Mutating an antibody against the MGS-like domain of carbamoyl phosphate synthase

The target is the MGS-like domain of the carbamoyl phosphate synthase large chain from Streptococcus pneumoniae serotype 4.

Target sequence: LHLPTFGNVVFTIADDAKEEALNLARRFQNIGYGILATEGTAAFFASHGLQAQPVGKIGDDDKDIPSFVRKGRIQAIINTVGTKRTADEDGEQIRRSAIEHGVPLFTALDTANAMLKVLESRSFVTEAI

Starting antibody Fv: VH: QVQLQESGPGLVKPSETLSLTCTVSGFSVNEHDLHWVRQAPGKGLEWLGVIDWDGGTEYNTPFTSRLTISVDTSKNQFSLKLSSVTAADTAVYYCARKYKRALGHWGQGTLVTVSS VL: EIVLTQSPDFQSVTPKEKVTITCRASQSVFKLTHWYQQKPDQSPKLLIKHISELESGIPSRFSGSGSGTDFTLTINSLEAEDAATYYCQQSFHRPLTFGQGTKLEIK

The site on the target spans an aspartate-rich loop from I58 to D64, a helix bearing R70 and K71 with R73 just beyond it, and another helix presenting E92, Q93, R96 and E100.

Antibody residues are marked HC for heavy chain or LC for light chain and numbered sequentially along each chain. Unmarked residues belong to the target. Each mutant is compared with the parent, the best design so far. All structures and outcomes here are computed, and none has been tested at the bench.

We begin with HC D52N, at an aspartate that rests against K71 and forms salt bridges with it and R70. The mutant is predicted to bind far worse. No reliable bound structure emerges, and since asparagine has nearly the same shape, the missing charge is the likely cause.

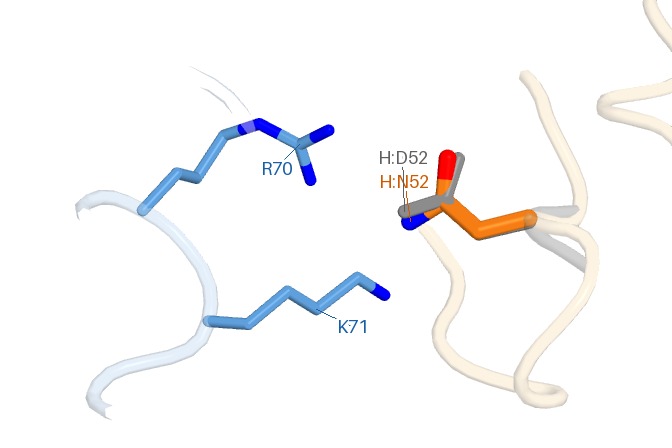
HC D52N laid onto the parent's pose near R70 and K71, with the old side chain gray, the new one orange and target residues blue. Dashes in these pictures mark polar contacts in a single prediction; the description keeps to bonds found in a majority of the models.

LC F92D replaces a ring that lies against I58 and R96. This mutant ranks higher and becomes the parent. The aspartate hydrogen bonds to Q93, and LC F30 and LC K31 pick up contacts with I58, though LC H93 loses its bond to E100. A small acid probably suits this polar helix face better than a hydrophobic ring.

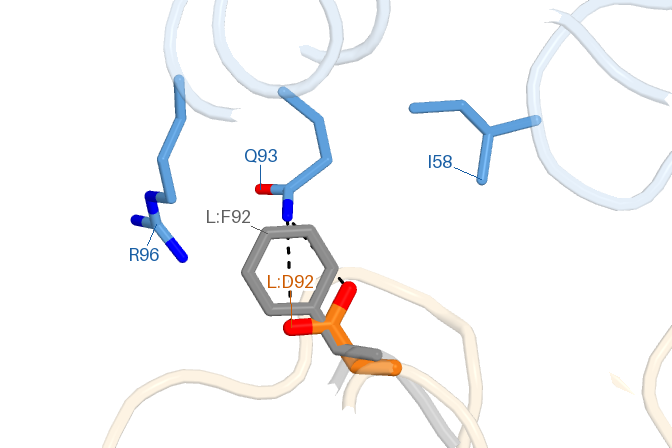
LC F92D with I58, Q93 and R96.

HC K98T changes a lysine that touches D62 and hydrogen bonds to its backbone. Predicted affinity increases, so the mutation is carried forward. Threonine makes its own hydrogen bond to D62, while HC K100 loses its bonds to the loop. That trade does not clearly explain the gain.

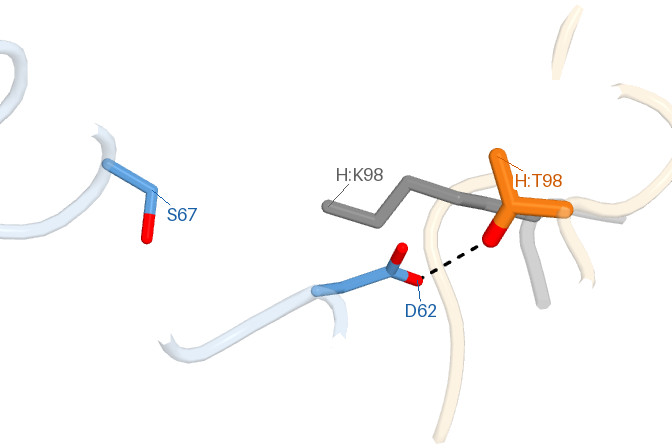
HC K98T with D62 and S67.

LC Q27Y alters a glutamine that bonds to R96 in the starting design but has no consistent partner in the parent. The modelled interaction gets stronger, making this the new parent. Tyrosine lies against R96 and hydrogen bonds to E100, and LC F30 gains contact with E92 and R96. The likely advantage is that ring and hydroxyl together engage successive turns of the helix.

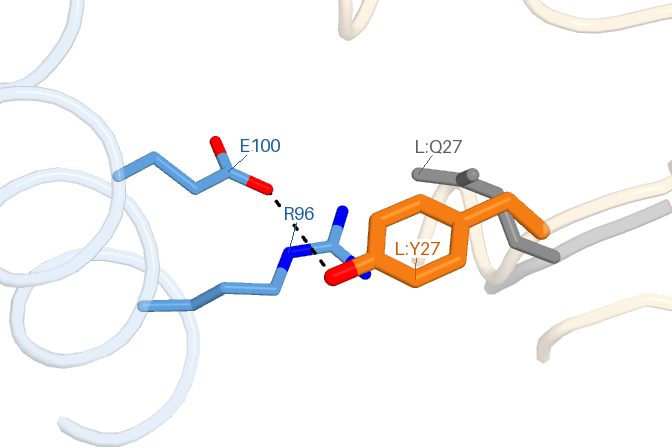
LC Q27Y with R96 and E100.

LC H93V removes a histidine that, in this parent, again hydrogen bonds to E100. It comes out far behind in the prediction. Valine only grazes R96, and LC Y27 also loses its bond to E100, suggesting that this glutamate needs polar partners.

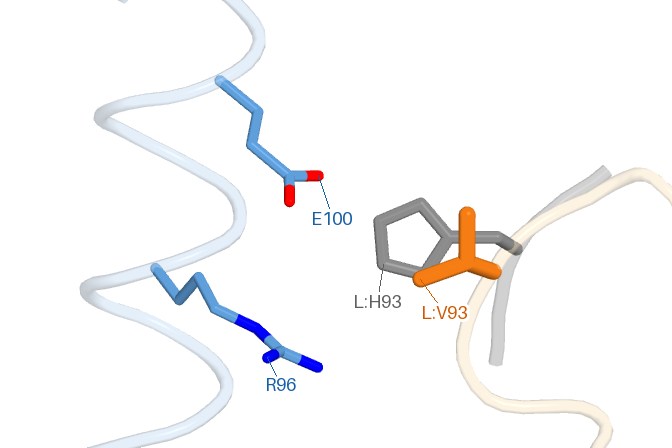
LC H93V with R96 and E100.

HC T98Y puts a large ring where threonine sits against D62. Predicted affinity is about unchanged, and the parent keeps threonine. Tyrosine touches D62 too, so the position seems to tolerate bulk, and size alone is unlikely to explain why threonine outranks lysine.

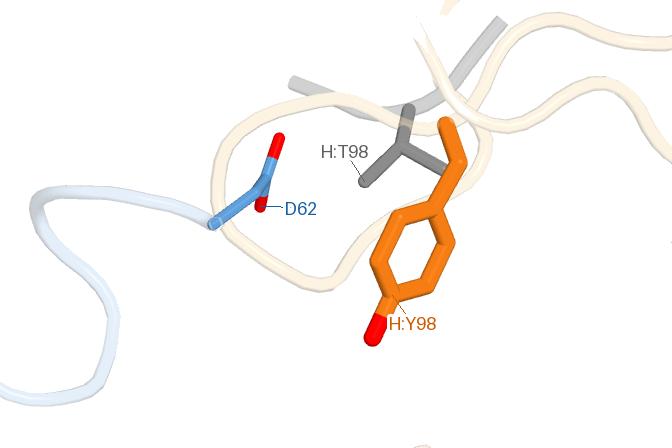
HC T98Y with D62.

HC W53Q swaps out a tryptophan that leans on K63. The mutant ranks far lower. Glutamine merely brushes D62 and K63, and HC D52 loses its salt bridge to K71. The broad ring probably covers the lysine's hydrocarbon stem and helps position the neighboring acid.

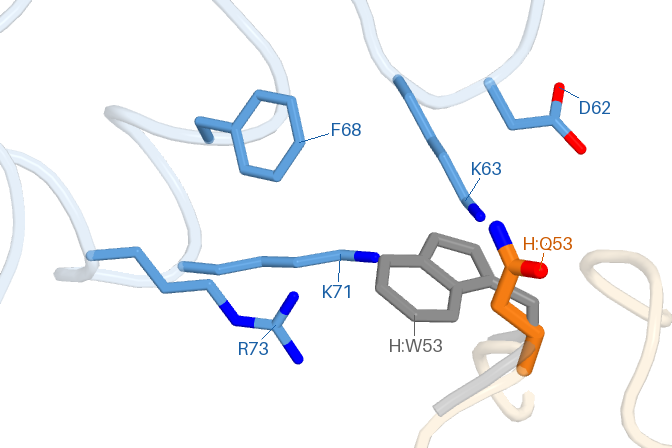
HC W53Q with D62, K63, F68, K71 and R73.

HC D33K reverses the charge of an aspartate lying close to the similarly negative D62. Predicted affinity decreases sharply, and the complex cannot be modelled with confidence. The contacts offer no explanation, but an apparent repulsion is evidently no guarantee that the opposite charge will help.

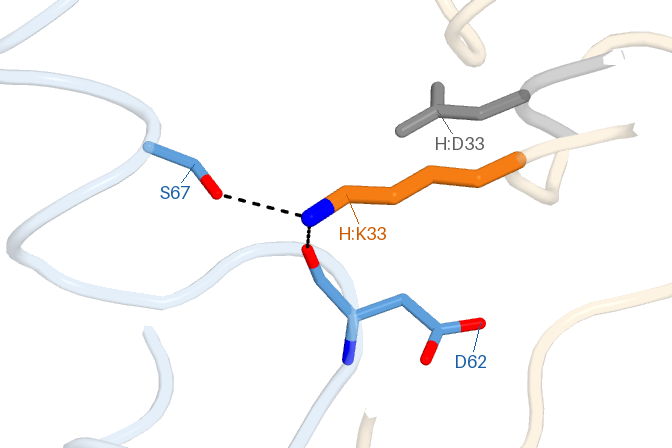
HC D33K with D62 and S67.

In HC E58Y, the outgoing glutamate forms a salt bridge with R70. The modelled interaction gets much weaker. Tyrosine finds no lasting partner on the target, so the mutation appears to give up a useful charge pair without replacing it.

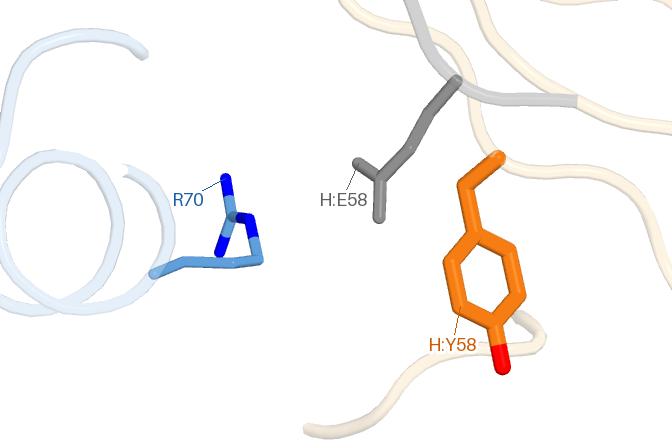
HC E58Y with R70.

HC D54L replaces an aspartate that nestles against K71 and pairs with the charges of K71 and R73. This mutant is predicted to bind far worse and has no dependable placement on the target. Leucine presumably leaves both basic side chains short of a countercharge.

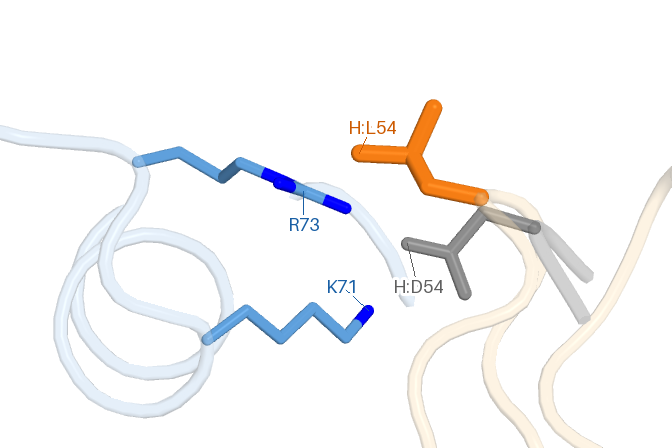
HC D54L with K71 and R73.

HC R101H changes an arginine that touches G59, forms a salt bridge with D64 and bonds through its backbone to D62. It ranks far below the parent. Histidine keeps the G59 and D62 contacts and hydrogen bonds to D64 and the D61 backbone, while LC Y27 loses its hold on R96 and E100. Hydrogen bonds from a mostly neutral ring seem a poor substitute for the salt bridge.

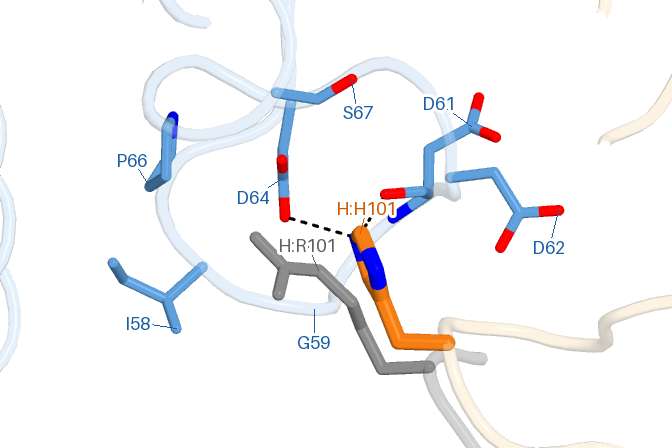
HC R101H with nearby residues including G59, D61, D62 and D64.

LC V29E puts an acid in place of a valine that only skims R96. Predicted affinity drops steeply. The glutamate lands near E92, and LC Y27 parts from R96 and E100. Repulsion between the acids may unsettle this light-chain loop.

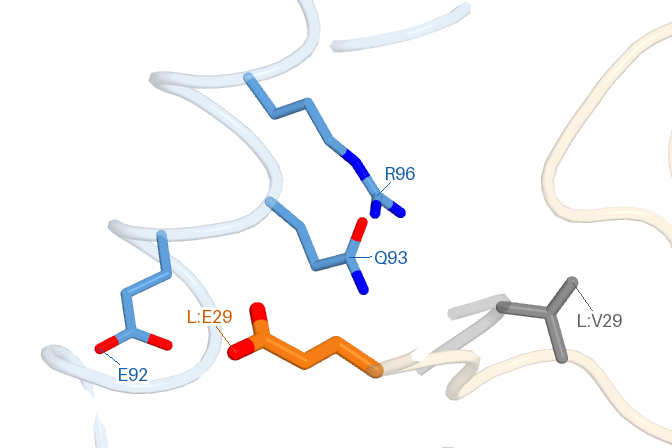
LC V29E with E92, Q93 and R96, with the parent laid onto the mutant's pose.

LC F30W enlarges a ring that lies across E92, Q93 and R96. The mutant falls far behind in the prediction. Tryptophan still touches Q93 but otherwise meets I58, E89 and D90, which suggests it is too large for the spot phenylalanine occupies.

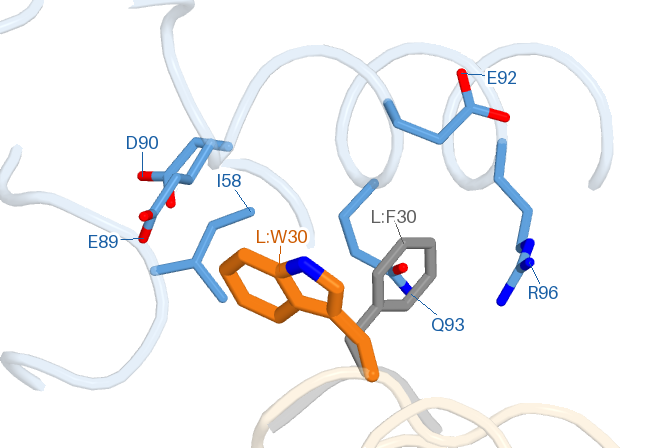
LC F30W with I58, E89, D90, E92, Q93 and R96.

HC K100L replaces a lysine in only faint contact with G59, D60 and D62. The modelled interaction gets weaker. Leucine rests on D61 and bonds through its backbone to D62, while HC R101 loses contact with G59. A positive charge may help near this acidic loop even without a direct salt bridge.

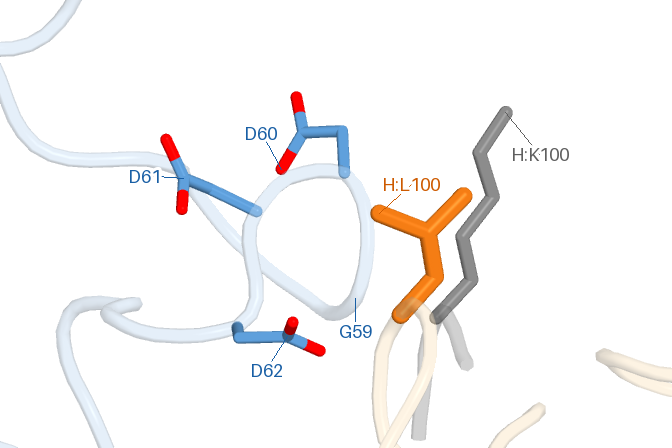
HC K100L with G59, D60, D61 and D62.

HC D54R returns to the aspartate that pairs with K71 and R73. The mutant ranks far lower, with no trustworthy bound arrangement. Arginine probably repels this basic patch, and like leucine it removes the negative charge the position seems to need.

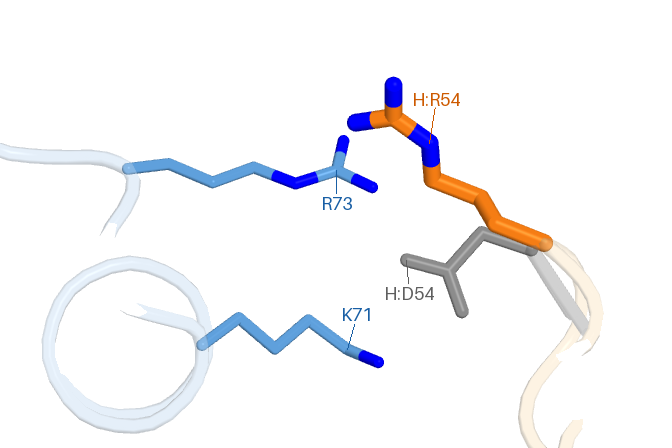
HC D54R laid onto the parent's pose near K71 and R73.

LC D92E lengthens an aspartate that hydrogen bonds to Q93 and, in the current parent, forms a salt bridge with R96. It is predicted to bind worse. Glutamate keeps the Q93 bond but loses the bridge, and HC E58 loses its own to R70. With the charge unchanged, the extra carbon probably puts the carboxylate out of position.

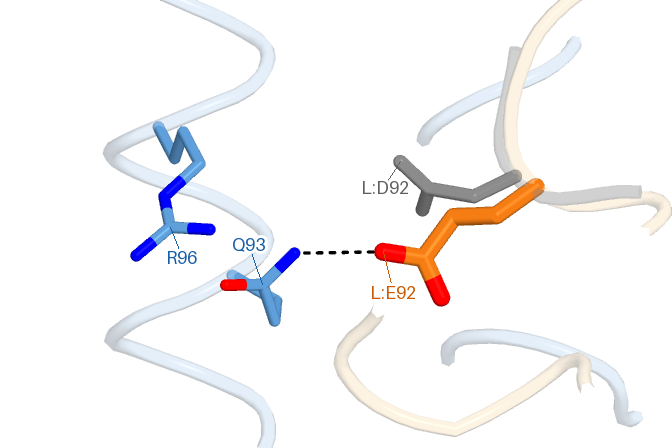
LC D92E with Q93 and R96.

HC W53D trades the tryptophan resting on K63 for an acid. Predicted affinity decreases greatly. The aspartate forms salt bridges with K63, K71 and R73, but HC D52 loses its bridge to K71 and HC D54 no longer sits against that lysine. As with glutamine, the ring's packing seems hard to replace with a polar group.

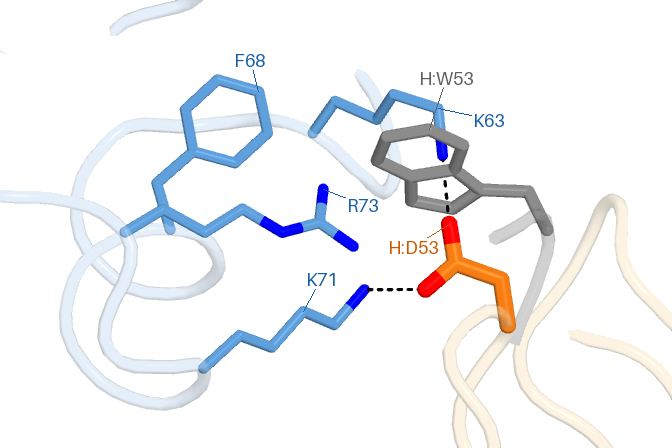
HC W53D with K63, F68, K71 and R73.

The best design of the series is LC F92D + HC K98T + LC Q27Y. It is predicted to bind far better than the starting antibody, and its interface is modelled with confidence.

Final sequence: VH: QVQLQESGPGLVKPSETLSLTCTVSGFSVNEHDLHWVRQAPGKGLEWLGVIDWDGGTEYNTPFTSRLTISVDTSKNQFSLKLSSVTAADTAVYYCARTYKRALGHWGQGTLVTVSS VL: EIVLTQSPDFQSVTPKEKVTITCRASYSVFKLTHWYQQKPDQSPKLLIKHISELESGIPSRFSGSGSGTDFTLTINSLEAEDAATYYCQQSDHRPLTFGQGTKLEIK

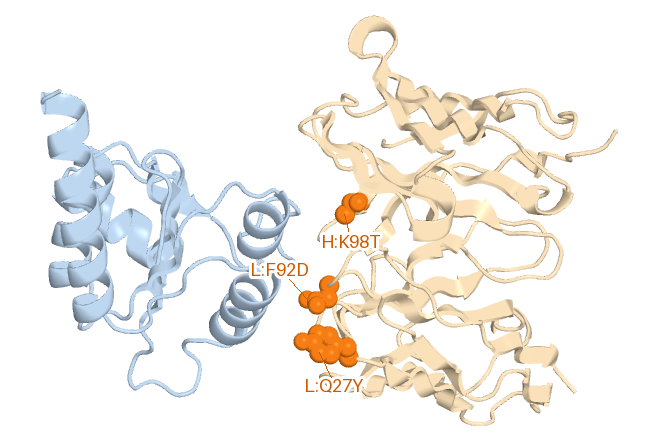
The final complex, with the target pale blue, the antibody pale orange and the side chains that differ from the start as orange spheres.

The predictions favor a binder that treats each part of this site differently. The basic patch of R70, K71 and R73 calls for acids at HC 52, HC 54 and HC 58, with tryptophan at HC 53 against K63. The acidic loop favors arginine at HC 101 to pair with D64, lysine nearby at HC 100, and an uncharged threonine or tyrosine at HC 98 beside D62. Along the helix from E92 to E100, the preferred residues are tyrosine at LC 27 and phenylalanine at LC 30 for packing, a short acid at LC 92 for Q93 and R96, and histidine at LC 93 to bond with E100.

The predictions disfavor removing those salt bridges, enlarging LC F30 or LC D92, placing an acid at LC 29 near E92, and turning HC D33 into lysine. They also caution against judging a mutation by its new contacts alone, since HC W53D and HC R101H both make attractive ones and still rank far lower.